# Minibinder design against a Nocardioides DUF7264 domain-containing protein

The target is a DUF7264 domain-containing protein from Nocardioides.

Target sequence, possibly a single domain of the protein: MSCSFSMGIDPEYVDLNLTTGADFTCTGELDQDFPAGSTLSLVFTTESPTSWAATITGPEAVWQVDKAAADTVPDGTGVRLVYVNGSTDQVWAAGKVRRHG

Starting binder sequence: QRLRAVKKRHRMRFRTEGTTLELYILYDEDDRLVAIVFAARDERDGTSYYVVFFFDDDDDAAAAAAFR

Co-folded model of the target and the binder:
């Protein structure tokens, strides 16, 4: 397993690490329960936009993405961590995919 | 540039080997973003790294653009 964020090559970016041939799994834990109606997604900058929504339970956001889907995201693809609740729509992190393997 | 006062914060910790990756989301009294802080620790030497992004009142859309 690896959680997947790392400091980007540029100091203003945070990269997402994906390993070829492996499922993508990541758990994030907020310091309180997520408010009802929250979504937290990894959104990729592609012509046919792809996003991976976390499963939220209380304070935890969990990604479990099968390797068949995860392997389709190329190295260097732009990615954003996007929080949405009602009219709130915020980017919490942005960077690029760093693919290993 | 004038910084707005931080009234609330949330911390999100991403599970790795240990507690080396944290994201701080900082808000003003109107629940608008003031800053995002991403903190990472290099486990080899314990060095900590911080990235900080600041937002003006009208920068929610601009902040998204700045992360492209």
């Amino acid at each position: 397993m690896s959680c997947s964020f790392s400091m980007g090559i540029d100091p203003e970016y945070v990269d997402l690490n994906l390993t070829t041939g492996a499922d993508f799994t990541c758990t994030g834990e907020l310091d309180q329960d997520f408010p009802a109606g929250s979504t937290l997604s990894l959104v990729f900058t592609t012509e046919s936009p792809t996003s991976w929504a976390a499963t939220i339970t209380g304070p935890e956001a969990v990604w479990q993405v099968d390797k068949a889907a995860a392997d389709t995201v190329p190295d260097g693809t732009g990615v954003r961590l996007v929080y949405v609740n009602g009219s709130t729509d915020q980017v919490w992190a942005a960077g690029k995919v760093r693919r290993h393997g | 540039q004038r910084l707005r006062a931080v009234k609330k914060r949330h911390r999100m910790r991403f599970r790795t080997e240990g507690t080396t990756l944290e994201l701080y989301i900082l808000y003003d009294e109107d629940d608008r973003l003031v800053a995002i802080v991403f903190a990472a620790r290099d486990e080899r030497d314990g060095t900590s790294y911080y990235v900080v992004f600041f937002f003006d009142d009208d920068d929610d859309a601009a902040a998204a653009a700045a992360f492209r």

Every structure and outcome here reflects a model's prediction of the interface, and none comes from a lab measurement.

Round 1. Asp31Ala replaces a binder loop residue that has no steady contact with the target. Predicted affinity is essentially unchanged, and the starting design remains the parent, the best design so far on which each round builds. Ala31 only grazes target Gln90, so the replacement seems to add or remove little at this interface.

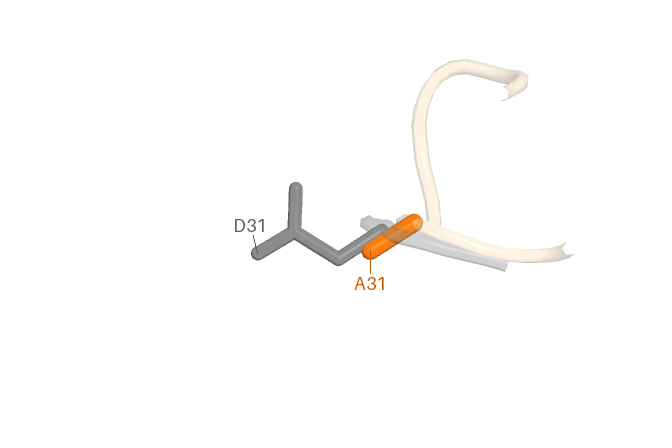
Binder Asp31Ala, with the old side chain in gray and the new one in orange; target residues, blue in these close-ups, are too far away to be drawn here. In every panel, a dashed line is a polar contact in that particular model; the text goes by what most predictions agree on, which may be fewer bonds.

Round 2. Phe14Ile + Ile25Thr alters the binder's first and second strands. Phe14 rests against target Phe5, Cys26, Gly28 and Trp63, and Ile25 against target Trp92. The variant is predicted to bind more weakly and is dropped. The model cannot place it reliably, so its contacts are unknown. Losing an aromatic ring and putting a polar group beside a tryptophan could each weaken hydrophobic packing, but the two effects cannot be separated.

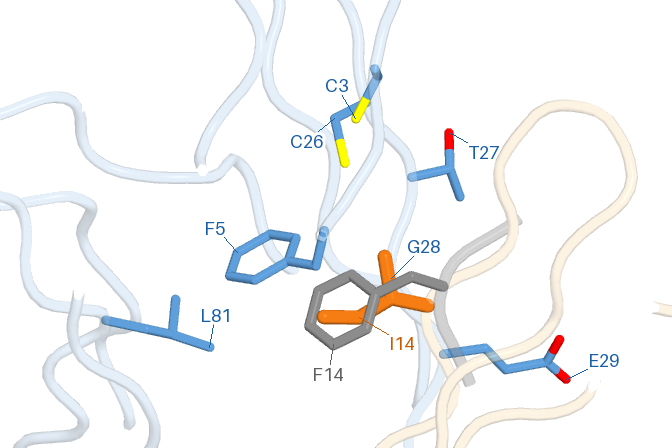
Binder Phe14Ile, with target Cys3, Phe5, Cys26, Gly28 and Leu81 among the residues shown.

Round 3. His10Leu + Thr16Ser changes two positions in the first strand. His10 lies against target Gln32 and hydrogen-bonds to it, while Thr16 has no consistent partner. Predicted affinity rises sharply, and the variant becomes the parent. Leu10 gives up the hydrogen bond but touches both Gln32 and Trp92 of the target. Ser16 brushes target Ser2, Cys3 and Ser4, and binder Arg9 gains a salt bridge to target Asp31. The first strand may now sit better along its length, though neither replacement can be credited alone.

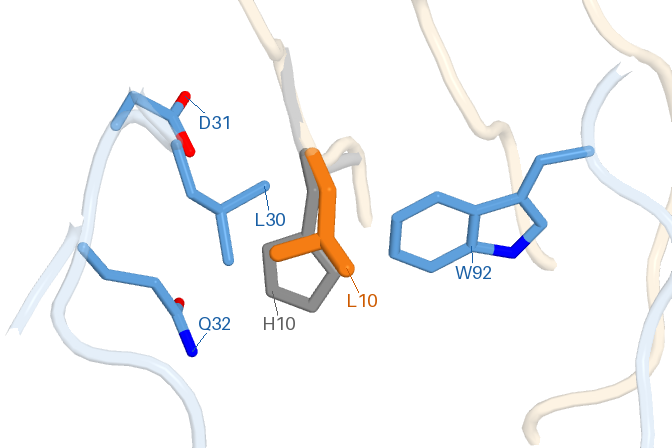
Binder His10Leu beside target Leu30, Asp31, Gln32 and Trp92.

Round 4. In Ala40Leu + Ala65Val, the old Ala40 of the third strand just reaches target Met7, and Ala65 of the fifth has no steady target contact. The calculation favors the pair, and both are carried forward. Leu40 meets target Phe5 and Ser6, while Val65 stays off the interface. Elsewhere, binder Phe14 gains target Leu81, and binder Phe38 trades target Phe5 for Trp92 and Ala93. Binder Val51 and Phe67 lose target Met7 and Ala94, respectively. A longer side chain at 40 plausibly fills space that alanine leaves open, although Val65 could contribute indirectly.

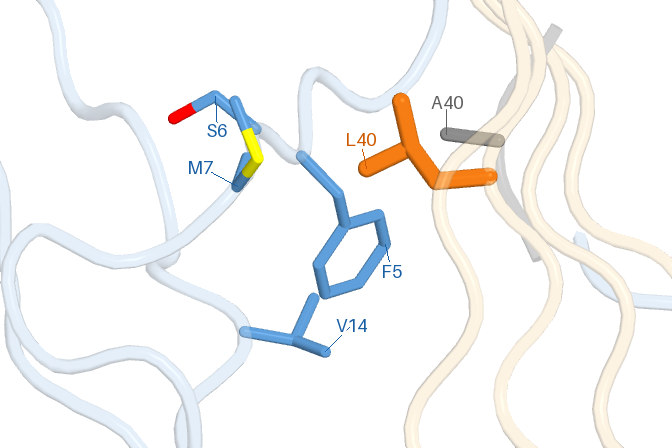
Binder Ala40Leu with target Phe5, Ser6, Met7 and Val14.

Round 5. Tyr27Lys replaces a second-strand tyrosine that leans on target Gln90 and hydrogen-bonds to it. The variant is predicted to bind about as tightly as the parent, which stays. Lys27 keeps the hydrogen bond, and binder Asp31 forms new ones to target Thr88 and Gln90, the latter involving backbone. Binder Val51 regains target Met7, while binder Phe38 loses target Trp92. These shifts may cancel, and the ring at 27 appears dispensable when another hydrogen-bond donor takes its place.

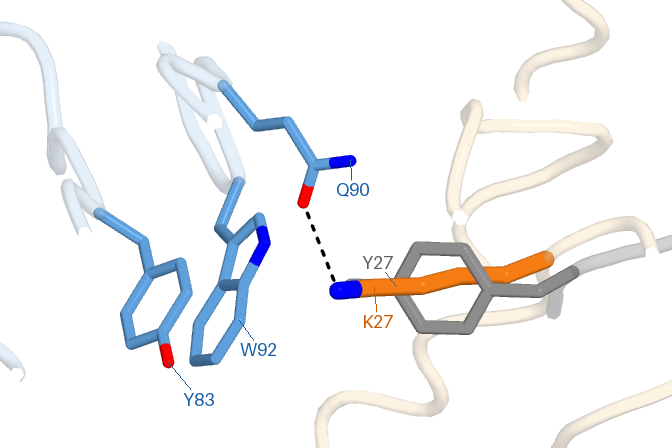
Binder Tyr27Lys near target Tyr83, Gln90 and Trp92.

Round 6. Glu17Pro + Val51Ala affects a loop glutamate in faint contact with target Ser2 and a fourth-strand valine that sits against target Glu12. Predicted affinity falls steeply, and the pair is discarded. No dependable bound arrangement emerges. Proline restricts the backbone and lacks an amide hydrogen, so it may distort the loop after the first strand, but this round alone cannot rule out Ala51.

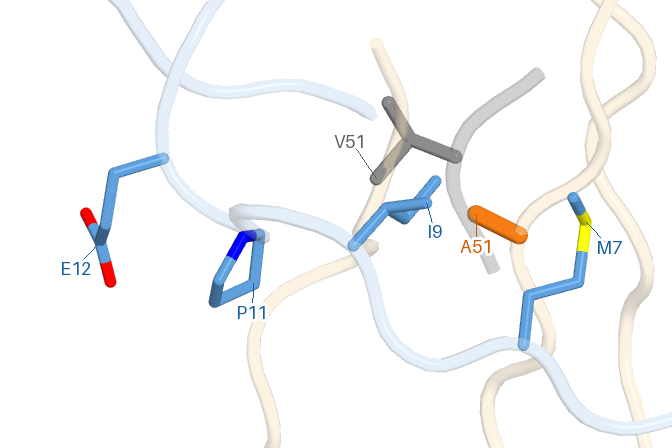
Binder Val51Ala with target Met7, Ile9, Pro11 and Glu12.

Round 7. Met12Leu + Val51Ala + Phe53Asn combines replacements in the first and fourth strands. Met12 contacts target Gly28, Leu30, Phe34, Leu40 and Trp92, while Val51 and Phe53 both lie against target Glu12. This variant is predicted to bind more tightly and takes over as parent. Leu12 contacts target Gly28, Glu29, Leu30 and Trp92, and Ala51 and Asn53 only skim target Pro11 and Glu12, respectively. Binder Phe14 adds target Thr27, and binder Leu40 adds target Met7. A less flexible hydrophobic residue at 12 may help, as may removing nonpolar bulk beside a glutamate. Since Ala51 is tolerated here, proline is the likelier cause of the fall in round 6.

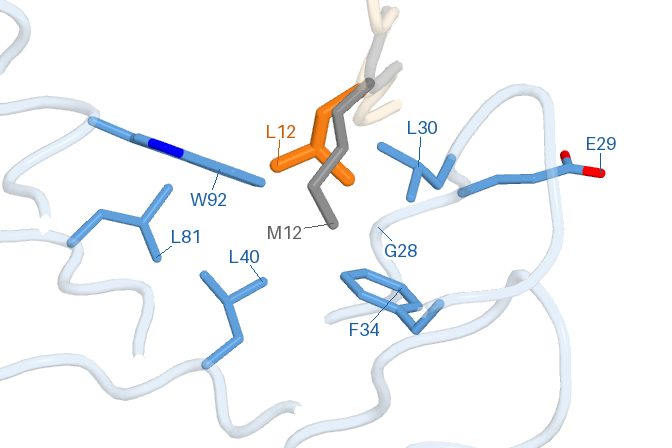
Binder Met12Leu among target Gly28, Glu29, Leu30, Phe34, Leu40, Leu81 and Trp92.

Round 8. Tyr27Lys + Leu40Gln replaces the tyrosine hydrogen-bonded to target Gln90 and the leucine that now touches target Ser6 and Met7. Predicted affinity rises, and both replacements enter the parent. Lys27 again bonds to Gln90, and binder Asp31 again bonds to target Thr88 and Gln90. Gln40 stays against Met7 and adds a hydrogen bond to its backbone, while binder Phe38 also gains contact with Met7. Glutamine offers both reach and an amide, which should suit an accessible strand backbone. Lys27 alone made no difference in round 5, which points toward Gln40, though the parent has changed since then.

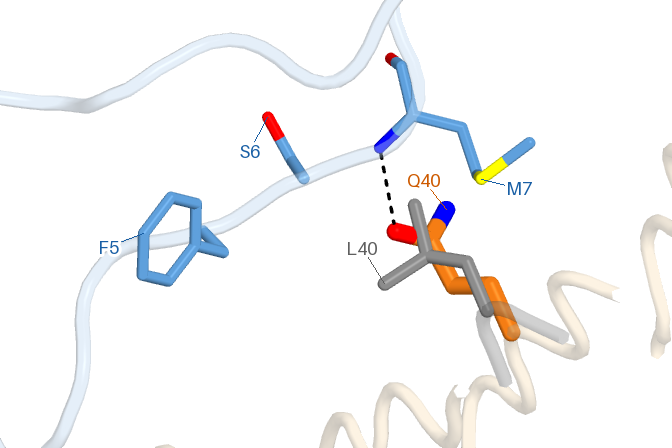
Binder Leu40Gln alongside target Phe5, Ser6 and Met7.

Round 9. Thr19Gln lengthens a second-strand residue with no lasting target contact. The calculation has no clear preference, so the parent is retained. Gln19 reaches target Cys3 and hydrogen-bonds to its backbone, but binder Ser16 loses its own bond to that backbone. One bond apparently substitutes for the other.

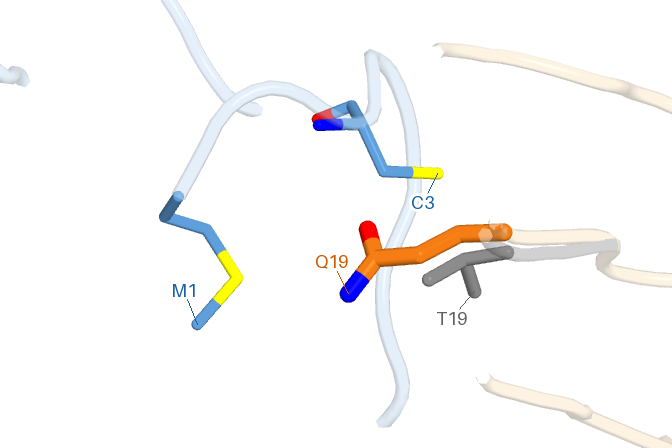
Binder Thr19Gln near target Met1 and Cys3.

Round 10. Glu17Lys + Asn53Ile changes two residues in marginal contact, Glu17 with target Ser2 and Asn53 with target Glu12. Predicted affinity holds level, and neither is adopted. Lys17 finds no steady partner, Ile53 still only grazes Glu12, and binder Ser16 loses its bond to the backbone of target Cys3. Both positions seem too peripheral for charge or polarity to matter much.

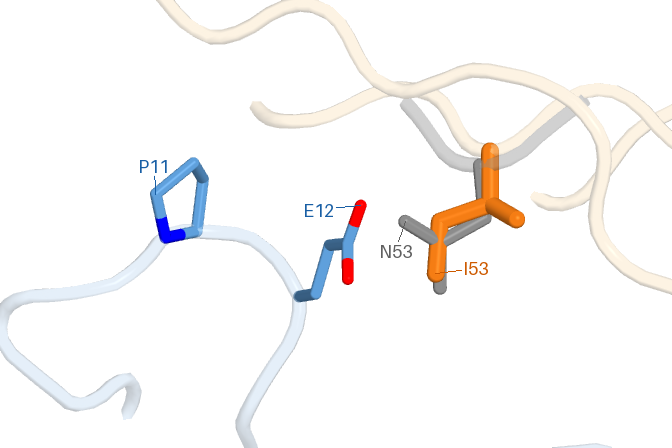
Binder Asn53Ile with target Pro11 and Glu12.

Round 11. Phe14Trp + Lys27Leu enlarges the ring that lies among target Cys3, Phe5, Cys26, Thr27, Gly28 and Trp63, and removes the lysine bonded to target Gln90. The pair is disfavored by the calculation and set aside. Trp14 touches target Leu81 but no longer Thr27 or Trp63. Leu27 cannot form the side-chain hydrogen bond and scarcely reaches Gln90, and binder Asp31 loses its bond to target Thr88. A poorer fit of the larger ring, the lost polar contacts, or both could be responsible.

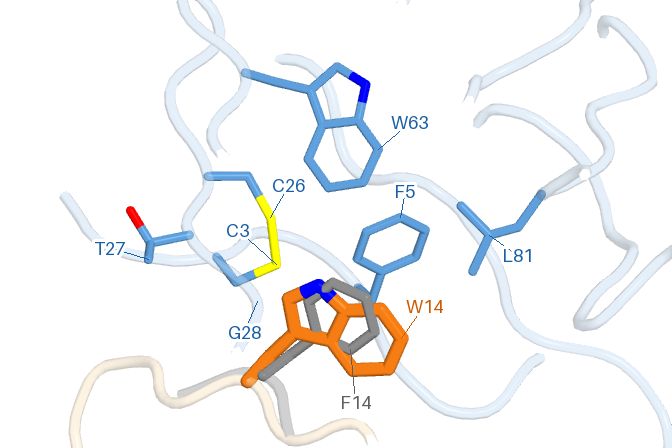
Binder Phe14Trp among target Cys3, Phe5, Cys26, Thr27, Gly28, Trp63 and Leu81.

Round 12. Leu10Asp + Glu17Asp puts aspartate in place of a leucine resting on target Gln32 and Trp92 and a glutamate that brushes target Ser2. Predicted binding is about the same, and the parent stands. Asp10 touches target Leu30 and hydrogen-bonds to Gln32, but sits near the like charge of target Asp31. Asp17 has no steady contact. The new bond may offset the repulsion and the lost Trp92 contact, so hydrophobicity at 10 is unlikely to be the whole explanation for round 3.

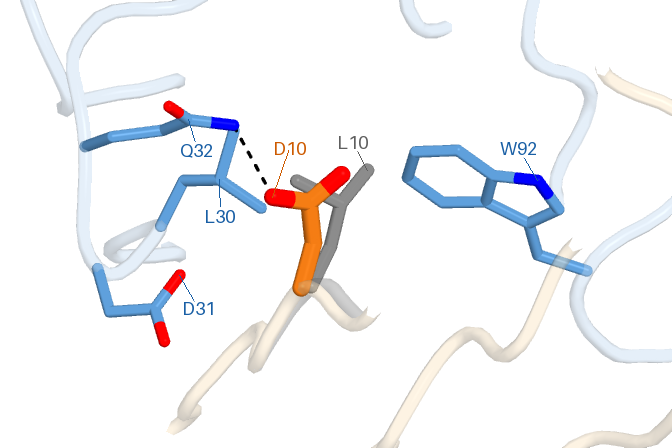
Binder Leu10Asp beside target Leu30, Asp31, Gln32 and Trp92.

Round 13. Arg9Ile replaces the first-strand arginine that forms a salt bridge with target Asp31. The calculation rates variant and parent alike, and Arg9 stays. Ile9 makes only glancing contact with that aspartate. The salt bridge seems to contribute little, as is common for ion pairs that compete with water.

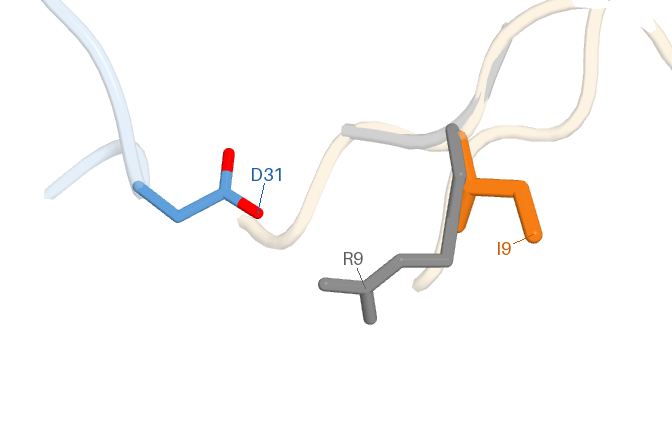
Binder Arg9Ile next to target Asp31.

Round 14. Leu10Ile + Leu33Phe replaces the leucine against target Gln32 and Trp92 and a loop leucine against target Gln90. The variant is predicted to bind much more weakly and is not kept. Its placement on the target is too uncertain to give contacts. Because position 10 accepts even aspartate, crowding by the ring at 33 is a reasonable suspicion, but isoleucine's branching close to the backbone could also interfere.

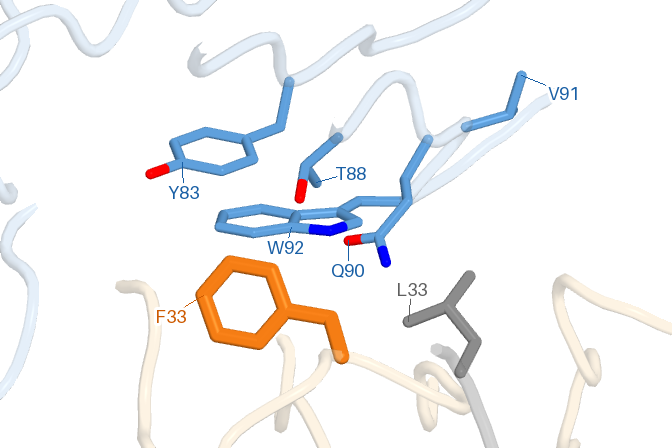
Binder Leu33Phe, with the variant laid onto the parent's pose, near target Tyr83, Thr88, Gln90, Val91 and Trp92.

Round 15. Leu21Ile + Ile36Phe reshapes two hydrophobic residues. Leu21, in the second strand, contacts target Phe5 and Met7, and Ile36, in the third, contacts target Trp92. The calculation strongly disfavors the pair, leaving the parent in place. Ile21 keeps Phe5 but loses Met7, and Phe36, despite its size, hardly meets Trp92. Side-chain shape appears to matter beyond hydrophobicity here, though each replacement's share is unknown.

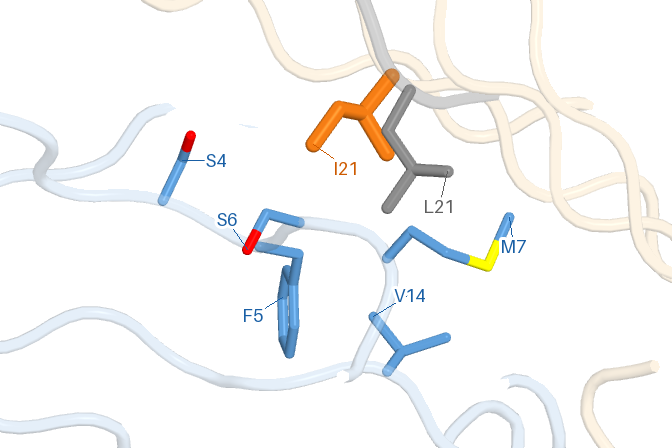
Binder Leu21Ile with target Ser4, Phe5, Ser6, Met7 and Val14.

Round 16. Ala62Ile enlarges a fifth-strand residue that has no steady contact with the target. The variant is predicted to bind more tightly and becomes the parent. Ile62 has no steady contact either, so the interface does not explain the gain. Isoleucine suits strands better than alanine does and may steady the binder's own fold.

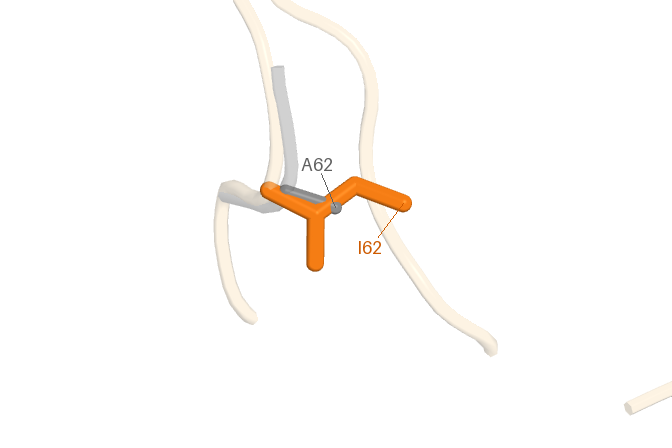
Binder Ala62Ile, with no target residue near enough to be drawn.

Round 17. Thr19Gln + Tyr49Asp changes a threonine that now skims target Cys3 and a fourth-strand tyrosine that lies against target Met7 and hydrogen-bonds to the backbone of target Gly8. Predicted affinity shows no real change, and the parent is kept. Gln19 makes fuller contact with Cys3, Asp49 retains Met7 without the Gly8 bond, and binder Leu21 loses Met7. As Gln19 alone was neutral in round 9, the tyrosine's bond is probably not essential.

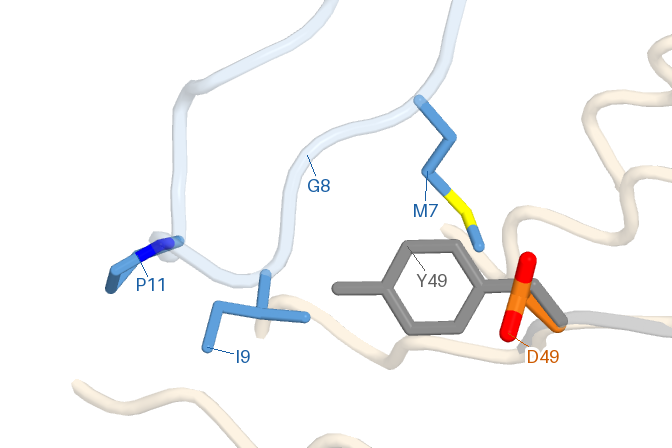
Binder Tyr49Asp near target Met7, Gly8, Ile9 and Pro11.

The best design overall comes from round 16 and carries His10Leu + Met12Leu + Thr16Ser + Tyr27Lys + Ala40Gln + Val51Ala + Phe53Asn + Ala62Ile + Ala65Val. It is predicted to bind much more tightly than the starting design, and its interface is modelled with confidence.

Final binder sequence: QRLRAVKKRLRLRFRSEGTTLELYILKDEDDRLVAIVFAQRDERDGTSYYAVNFFDDDDDAIAAVAFR

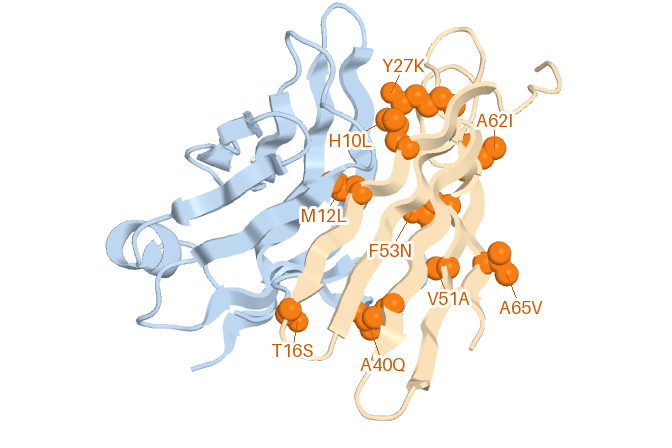
The final complex, with the target in pale blue, the binder in pale orange and side chains that differ from the start as orange spheres.

Against this target, the predictions favor a binder strand that pairs backbone to backbone with target Glu29 and Asp31, as binder Arg13 and Arg11 do, with well-fitted hydrophobic side chains beside it. Binder Phe14 occupies the patch around target Phe5, Cys26, Gly28, Trp63 and Leu81. Binder Leu10, Leu12, Leu23, Ile25, Leu33 and Ile36 gather around target Trp92, while binder Leu21 and Phe38 cover target Met7 and its surroundings. At the rim, the favored designs have a hydrogen-bond donor at binder position 27 for target Gln90 and a glutamine at 40 that reaches the backbone of target Met7. Isoleucine at 62 is also favored, without steadily touching the target.

Binder positions 9, 19, 49 and 53 appear permissive, and 10 accepts aspartate as well as leucine. The predictions argue against proline at 17, isoleucine or tryptophan at 14, threonine at 25, leucine at 27, isoleucine at 10 or 21, and phenylalanine at 33 or 36. Each of these appears only in a pair, so the individual warnings are tentative. Together they suggest preserving the shape of the central hydrophobic side chains and looking for gains around them.